Tuning a nanobody against a ribosome hibernation factor

How does a binder grip a surface where greasy and polar groups sit side by side? This site is built mostly from strands and loops, and it mixes isoleucine, alanine and valine with histidine, arginine and aspartate. Each binder side chain must suit that patchwork in both shape and chemistry.

The target is a ribosome hibernation-promoting factor of the HPF/YfiA family, from Betaproteobacteria, and the binder is a nanobody. Every structure and outcome here is a model's prediction rather than a measurement.

The target sequence, possibly one domain of the protein: MMQLDIQTNGFSITEGIRHYTTQRMQFALDRNDGQIIHARVSLADINGPRGGIDKRCQINLALVGQNNIVIEDTEADLYVAIDRASGRCERTLVRRLERLRQHSHDSATIKLADEE

The starting nanobody: EVQLVESGGGLVQAGGSLRLSCAASGSISGINGMGWYRQAPGKQRVVVASIWKYGSIKYSNSVKGRFTISRDNAKNTVYLQMNSLKPEDTAVYYCWLLLMTDEPYWGQGTQVTVSS

Predicted starting complex, target first:
């Protein structure tokens, strides 16, 4: 089970926001939790004076043996920001793990080729 | 910059015990968590155990009840007591550290080999 930390800046977190963020991150990362050291979600209200695009979701994943993944999405609606950031986070994580898997397979393939 | 120095690995018979140590040194502004991951030949890197700020501890299901993680905060050192070792525990064990800034660091690894 990965460690998940949720921080807010510029507003108080509600139980609804905490629950939604937790569920979205669990769904996004569930199959790969063995490769994740820590996940931090930072939620901010950037103070858009026109009431436009001013809710930010930043996700920082610390991974075993790799640099962090950092995703940021800003939207007019906080729940949309969380959805889009978590989706991009999942896709980025999958791509990195496929690259890692490919390197492992390449090493095995190279070893077999040397024996030819 | 932070450096991690691991020790305590080696060859042990099944059912035996080993104790790994990992000492952190350098510019340590604050530690969010420390822990261990392992990688067996041809397999993915997986988290083994973690210990977090304020004492939260997590174990993978494969090591629960057999491994114990602990730390000495004065020495910035984390330990992994490994009991009832099985051949399946054979791997390179890596220490990791996550700073409060989410900056990760990894050790160079120590080999653990469990013979039948």
């Amino acid at each position: 089970m990965m460690q998940l930390d949720i921080q807010t800046n510029g507003f108080s977190i509600t139980e609804g926001i905490r629950h939604y963020t937790t569920q979205r991150m669990q769904f996004a990362l569930d199959r790969n939790d063995g490769q994740i050291i820590h996940a931090r979600v930072s939620l901010a209200d950037i103070n858009g004076p026109r009431g436009g695009i001013d809710k930010r979701c930043q996700i920082n994943l610390a991974l075993v043996g790799q640099n962090n993944i950092v995703i940021e999405d800003t939207e007019a609606d906080l729940y949309v920001a969380i959805d889009r950031a978590s989706g991009r986070c999942e896709r980025t994580l999958v791509r990195r793990l496929e690259r890692l898997r490919q390197h492992s397979h390449d090493s095995a393939t190279i070893k077999l080729a040397d024996e030819e | 910059e932070v450096q991690l120095v691991e020790s305590g690995g080696g060859l042990v018979q099944a059912g035996g015990s080993l104790r790994l140590s990992c000492a952190a040194s350098g510019s340590i502004s604050g530690i969010n968590g420390m822990g261990w991951y392992r990688q067996a030949p041809g397999k993915q890197r997986v988290v083994v155990a973690s210990i977090w700020k304020y004492g939260s501890i997590k174990y993978s299901n494969s090591v629960k009840g057999r491994f114990t993680i602990s730390r000495d905060n004065a020495k910035n050192t984390v330990y992994l007591q490994m009991n009832s070792l099985k051949p399946e525990d054979t791997a390179v064990y890596y220490c990791w550290l996550l700073l409060m800034t989410d900056e990760p660091y990894w050790g160079q690894g120590t080999q653990v080999t469990v013979s039948s």

Numbering runs sequentially along each chain, not by an antibody scheme. Every swap is in the binder and is made on the parent sequence, the best design so far, which changes only when a variant beats it.

Trp52, in CDR2, rests against the target's Gln3, Ile37 and His38, while Trp96, in CDR3, meets the same Ile37. What is the expected binding outcome of Trp52→Thr with Trp96→Lys?

Result: Probably much weaker binding. The model cannot place this variant reliably. Losing both large rings may leave the greasy Ile37 poorly covered, though the two effects cannot be separated.

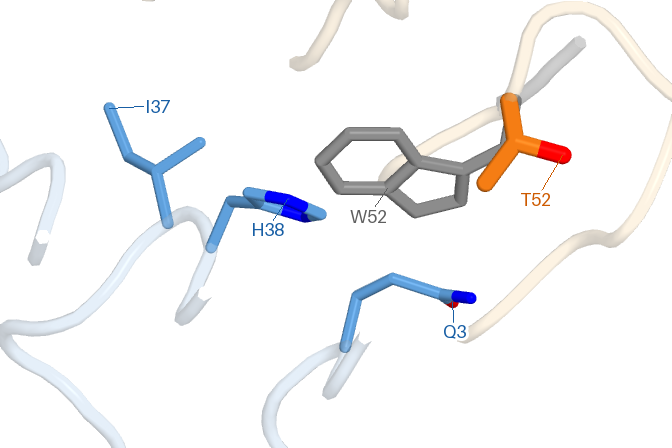
Trp52→Thr overlaid on the parent's pose near target Gln3, Ile37 and His38, with the old side chain gray, the new one orange and target residues blue. These views use one predicted model apiece and draw its polar contacts as dashes; a bond that most other predictions lack is treated as absent in the text.

Lys58, in CDR2, lies along the target's Met1 and Gln3, and Leu98, in CDR3, touches its His38. After Lys58→Thr and Leu98→Ser, does the binder hold on more or less avidly?

Result: Far less avidly, the model suggests, and no dependable pose emerges. Both replacements are shorter, so either may fall short of its partners.

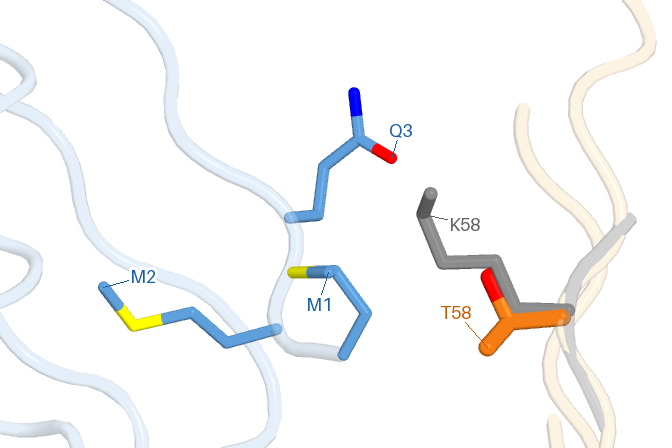
Lys58→Thr overlaid on the parent's pose near target Met1, Met2 and Gln3.

Trp52→Ser changes only the ring that spans the target's Gln3, Ile37 and His38. Would you keep this variant or drop it?

Result: Drop it; predicted binding suffers badly, and the pose is uncertain. One swap is enough, which suggests that this patch needs a broad side chain that serine cannot supply.

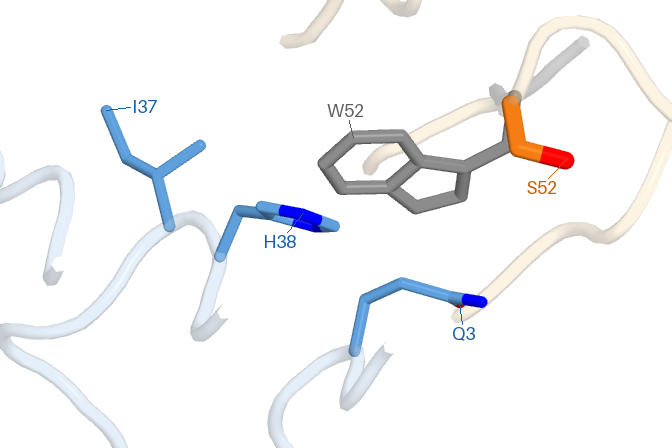
Trp52→Ser overlaid on the parent's pose near target Gln3, Ile37 and His38.

Asn32, in CDR1, only grazes the target's His38 and Arg40. How should Asn32→Tyr rank against the parent sequence?

Result: Below it in predicted binding, with no trustworthy pose. So light a contact hardly explains the loss, but tyrosine may be too bulky here.

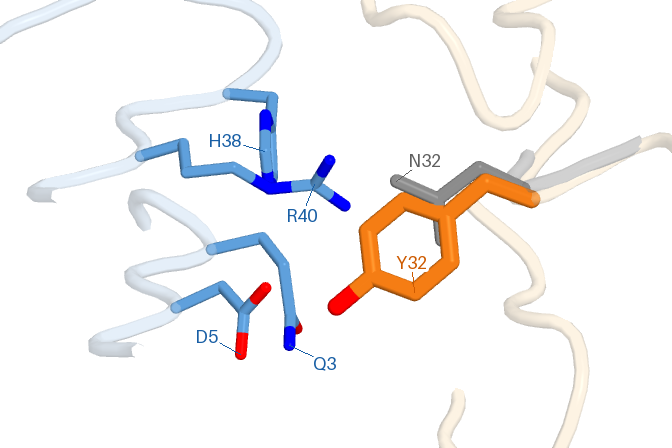
Asn32→Tyr near target Asp5, His38 and Arg40.

Asp102, in CDR3, forms a salt bridge with the target's Arg40 and a backbone hydrogen bond to its Asn68. Leu98 sits against target His38. What should we expect from Leu98→Tyr with Asp102→Leu?

Result: Probably diminished binding, and the model settles on no clear arrangement. Leucine cannot form the salt bridge and tyrosine needs extra room, but either could be responsible.

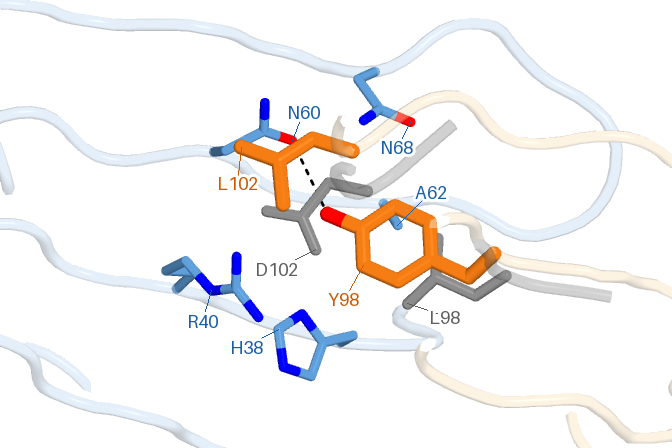
Leu98→Tyr and Asp102→Leu near target His38, Arg40 and Asn68.

Lys58→Leu and Leu98→Tyr alter the side chains touching the target's Met1 and Gln3, and its His38, respectively. Does the binder now bind more or less avidly?

Result: Much less avidly, by prediction, and without a reliable pose. Both variants carrying Tyr98 have lost ground, hinting at crowding, although neither tests it alone.

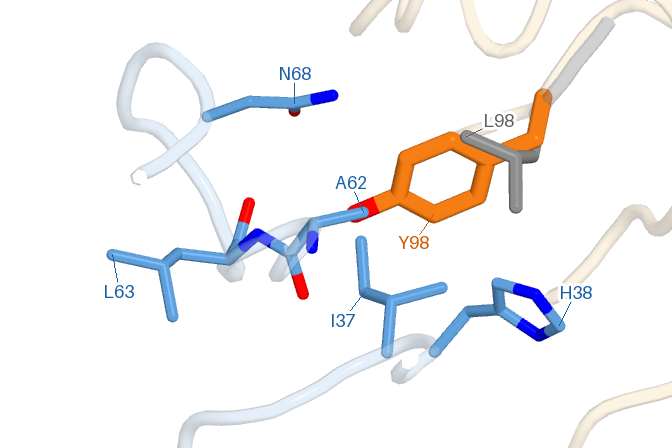
Leu98→Tyr overlaid on the parent's pose near target Ile37, His38 and Ala62.

Pro104, in CDR3, leans on the target's Asn68. Is Pro104→Gly one to keep or drop?

Result: Either way; predicted binding hardly shifts, so the parent stays. The nanobody docks differently, however, with the Gly104 backbone hydrogen-bonding to target Glu15. A similar outcome in another pose says little about the original contact.

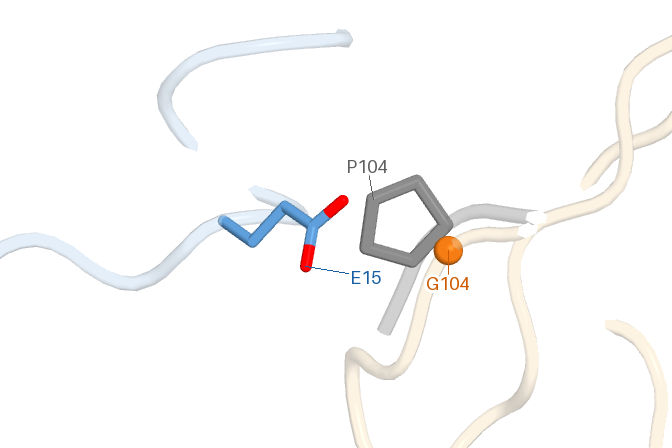
Pro104→Gly near target Glu15, with the parent overlaid on the variant's pose.

Asn32 brushes the target's His38 and Arg40, and Asp102 pairs with that arginine. Where should Asn32→Gly with Asp102→Arg rank?

Result: Below the parent in computed binding, with an unresolved pose. Arg102 would bring a positive charge up to the target's Arg40, a plausible penalty, though the glycine may also contribute.

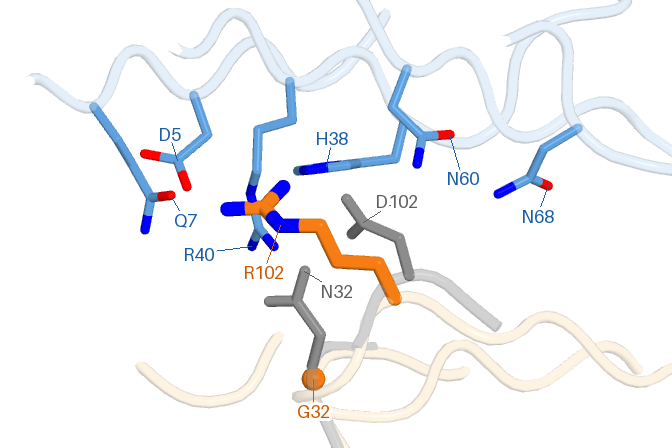
Asn32→Gly and Asp102→Arg overlaid on the parent's pose near target His38, Arg40 and Asn68.

In CDR3, Met100 skims the target's Arg40 and Pro104 meets its Asn68. What is the likely outcome of Met100→Lys with Pro104→Gln?

Result: Weaker predicted binding, and no convincing placement. Lysine may be repelled by Arg40, or the loop may loosen without proline.

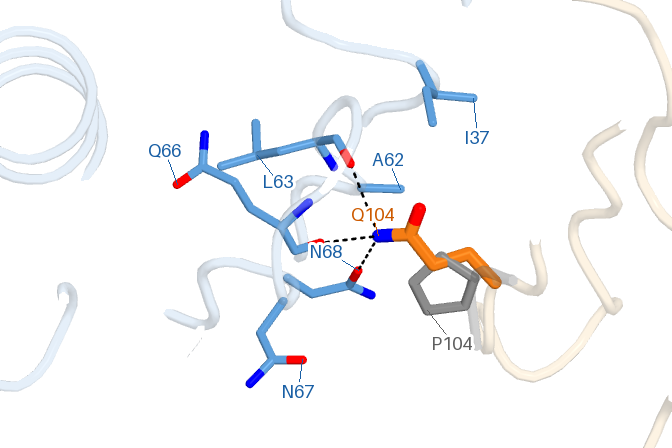
Pro104→Gln near target Gln66, Asn67 and Asn68.

Asp102→Asn and Pro104→Leu replace the partner of the target's Arg40 and a neighbor of its Asn68. Is binding more or less avid?

Result: Apparently neither; predicted binding looks about the same, and the parent stays. The binder shifts to another pose, where Asn102 hydrogen-bonds to target Tyr79 and Leu104 touches target Glu15 and His19. These new contacts may offset the lost ones.

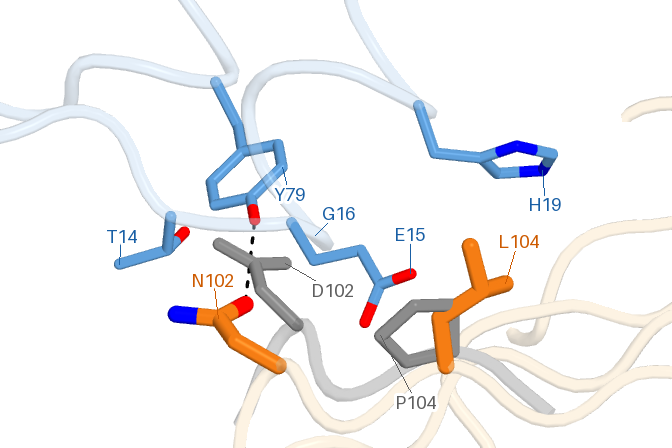
Asp102→Asn and Pro104→Leu near target Glu15, His19 and Tyr79, with the parent overlaid on the variant's pose.

Trp96 and Leu98 cover the target's Ile37 and His38, respectively. Would you keep Trp96→Arg with Leu98→Phe?

Result: Drop it; modelled binding falls sharply and the pose is unclear. A charge is probably a poor partner for isoleucine, as with Lys96 earlier, but both came with a second swap.

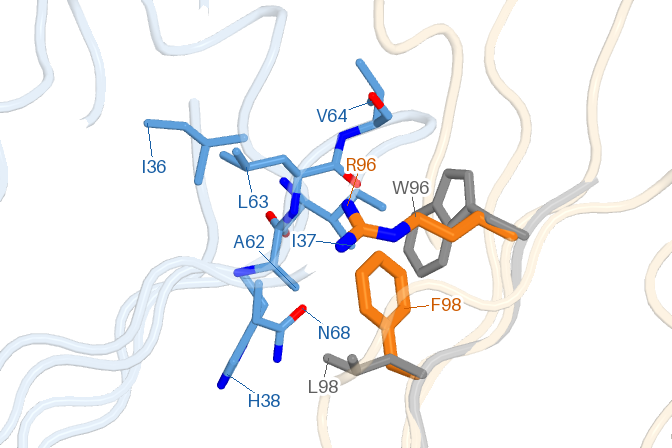
Trp96→Arg and Leu98→Phe overlaid on the parent's pose near target Ile37, His38 and Val64.

Asp102→Phe changes just the residue that salt-bridges to the target's Arg40 and bonds through its backbone to Asn68. How should it rank?

Result: Far above the parent in predicted binding, and it becomes the new parent sequence. The ring spreads over the target's His38, Ala39, Arg40, Asn60 and Ala62, and the backbone bond to Asn68 survives. An exposed salt bridge often gains little because water competes for both charges, so covering this stretch of strands with a flat, nonpolar ring is probably worth more.

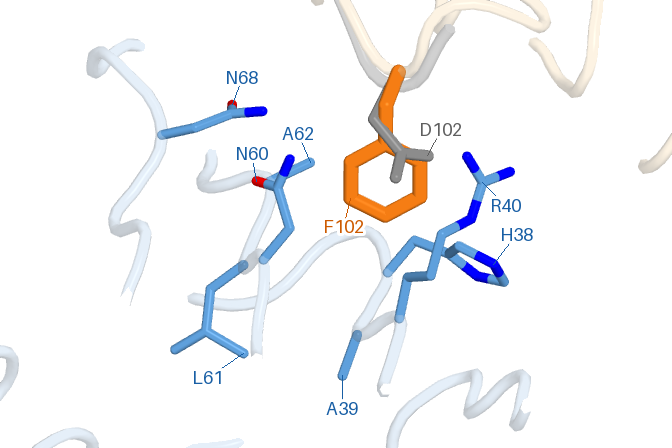
Asp102→Phe near target His38, Arg40, Asn60 and Ala62.

In this parent, Trp52 still spans the target's Gln3, Ile37 and His38, and Pro104 meets its Asn68. What is the expected outcome of Trp52→Tyr with Pro104→Ala?

Result: Probably improved binding, and both swaps are carried forward. Tyr52 stays against Gln3 and His38 and hydrogen-bonds to the Ile37 backbone, while Ala104 only grazes Asn68. The binder's Asn32 and Ser56 also gain hydrogen bonds to target His38 and Gln3, respectively. A ring that offers a hydroxyl seems well suited here, though neither swap is tested alone.

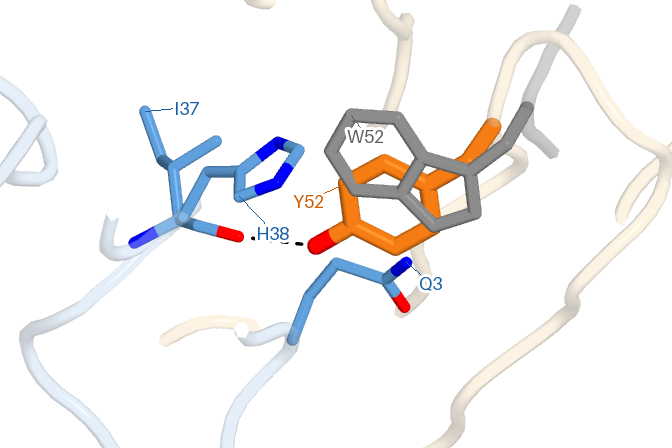
Trp52→Tyr near target Gln3, Ile37 and His38.

Leu98 now nestles among the target's Ile37, His38 and Ala62, with Phe102 over its His38, Arg40, Asn60 and Ala62. After Leu98→Phe and Phe102→Met, is binding more or less avid?

Result: Less avid, the model indicates. The nanobody relocates, putting Phe98 against target His19 and Tyr20, and Met102 against target Ile17, Leu78 and Tyr79. Both swaps are nonpolar, so the original site may depend on shape as well as greasiness.

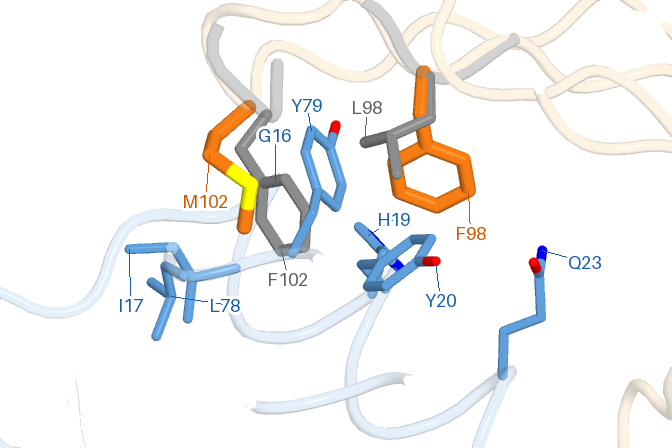
Leu98→Phe and Phe102→Met near target His19, Tyr20 and Tyr79, with the parent overlaid on the variant's pose.

Asn32 hydrogen-bonds to the target's His38, and Ala104 lightly touches its Asn68. Would you keep or drop Asn32→Asp with Ala104→Pro?

Result: Keep it; predicted binding improves, making this the parent sequence. Asp32 retains the bond to His38, and the restored proline skims target Gln66 and Asn68. Yet Asp32 lies near the like charge of target Asp5, and the binder's Ser56 loses its bond to Gln3, so the contacts do not explain the gain. A stronger bond to histidine or a stiffer loop might.

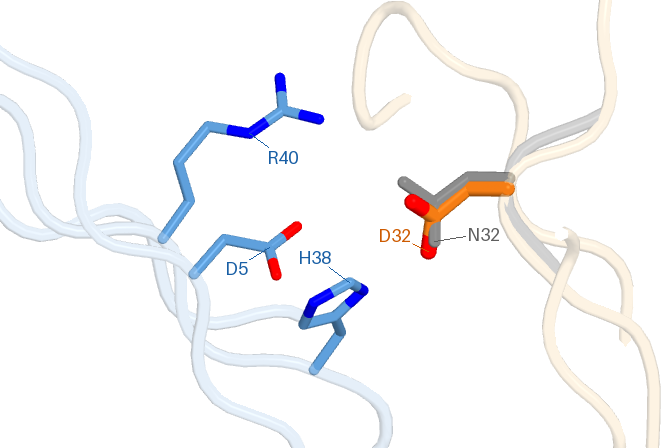
Asn32→Asp near target Asp5, His38 and Arg40.

Tyr52 touches the target's Gln3 and bonds to its Ile37 backbone, while Pro104 brushes its Gln66 and Asn68. Where does Tyr52→His with Pro104→Gly rank?

Result: Far below the parent in predicted binding. His52 contacts target Gln3 and His38 but lacks the backbone bond, and Gly104 makes no lasting contact. The binder's Arg45 and Lys58 pick up contacts elsewhere, apparently too little to offset a shorter ring, a floppier loop or both.

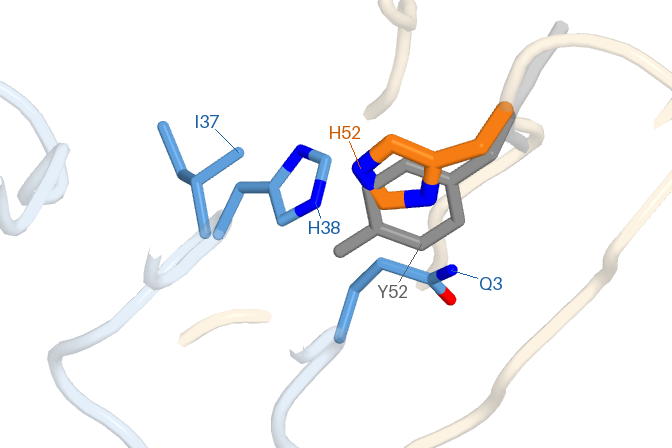
Tyr52→His near target Gln3, Ile37 and His38.

Leu98 fits among the target's Ile37, His38 and Ala62. What should we expect from Leu98→Phe alone?

Result: Probably greatly diminished binding. Phe98 keeps Ile37 and Ala62 but loses His38, and new contacts from the binder's Arg45 and Trp106 do not rescue it. The space seems sized for leucine, consistent with the losses in every variant with a ring here.

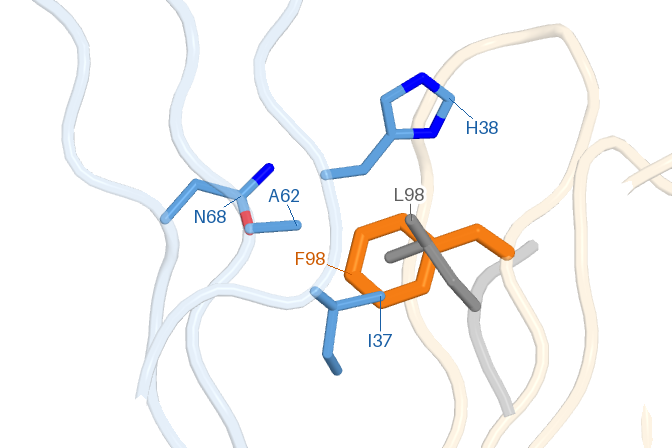
Leu98→Phe near target Ile37, His38 and Ala62.

Lys58 hydrogen-bonds to the target's Met1 backbone and lies against its Gln3, while Pro104 skims its Gln66 and Asn68. Do Lys58→Leu and Pro104→Ile make binding more or less avid?

Result: Far less avid, according to the model. Leu58 touches target Met2 and Gln3, Ile104 reaches target Ile37, and the binder's Ser56 regains its bond to Gln3. Losing lysine's hydrogen bond or proline's rigidity may outweigh these contacts.

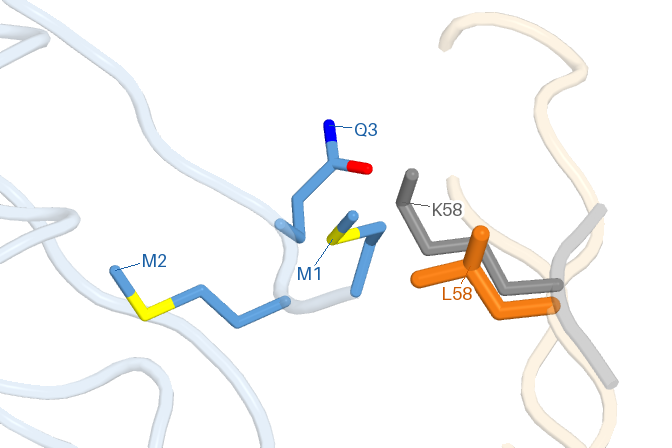
Lys58→Leu near target Met1, Met2 and Gln3.

Tyr52 and Leu98 both engage the target's Ile37, one through a backbone hydrogen bond and the other by close contact. Would you keep Tyr52→Met with Leu98→Gly?

Result: Drop it; predicted binding suffers heavily. The binder adopts another pose, with Met52 against target Tyr20 and Tyr79 and Gly98 holding nothing steadily. Giving up both holds on Ile37 probably undermines the original arrangement.

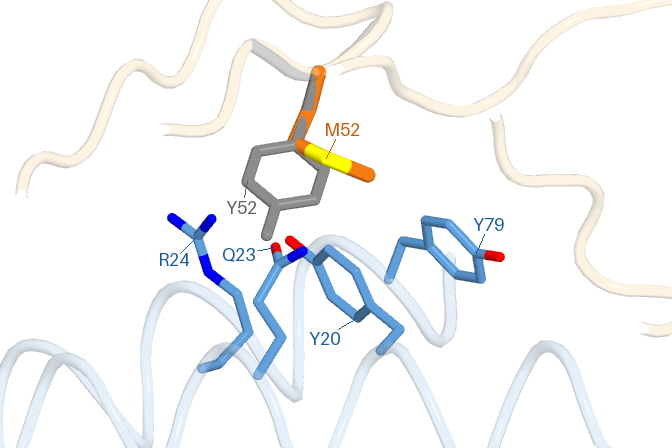
Tyr52→Met near target Tyr20 and Tyr79, with the parent overlaid on the variant's pose.

The best design overall carries Asn32→Asp, Trp52→Tyr and Asp102→Phe, with proline back at 104. It is predicted to bind far better than the start, through a confidently modelled interface.

Its sequence: EVQLVESGGGLVQAGGSLRLSCAASGSISGIDGMGWYRQAPGKQRVVVASIYKYGSIKYSNSVKGRFTISRDNAKNTVYLQMNSLKPEDTAVYYCWLLLMTFEPYWGQGTQVTVSS

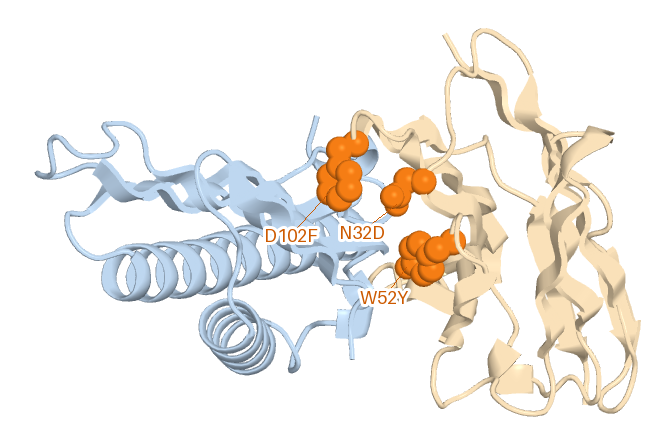
The final complex, with the target pale blue, the binder pale orange and side chains that differ from the start as orange spheres.

So what does this target want? The predictions favor close-fitting cover over its strand residues Ile37, His38, Arg40, Asn60 and Ala62. The clearest preferences in the binder are phenylalanine at 102, even at the cost of a salt bridge, and leucine at 98. Position 52 appears to need a large ring, with tyrosine also bonding to the target's Ile37 backbone.

Less certain, because they rest on paired swaps, are Trp96 against target Ile37, Lys58 reaching the target's Met1 backbone, Asp32 beside target His38, and Pro104 in the loop. The binder's framework Tyr37, Arg45, Val47 and Trp106 hold the target's Gly34, Gln35 and Val64 to Gln66, but their alternatives are untested.

The predictions argue against a small side chain at binder position 52, a ring at 98 and tyrosine at 32. More tentatively, they discourage shrinking 98 or placing positive charge near the target's Ile37 or Arg40.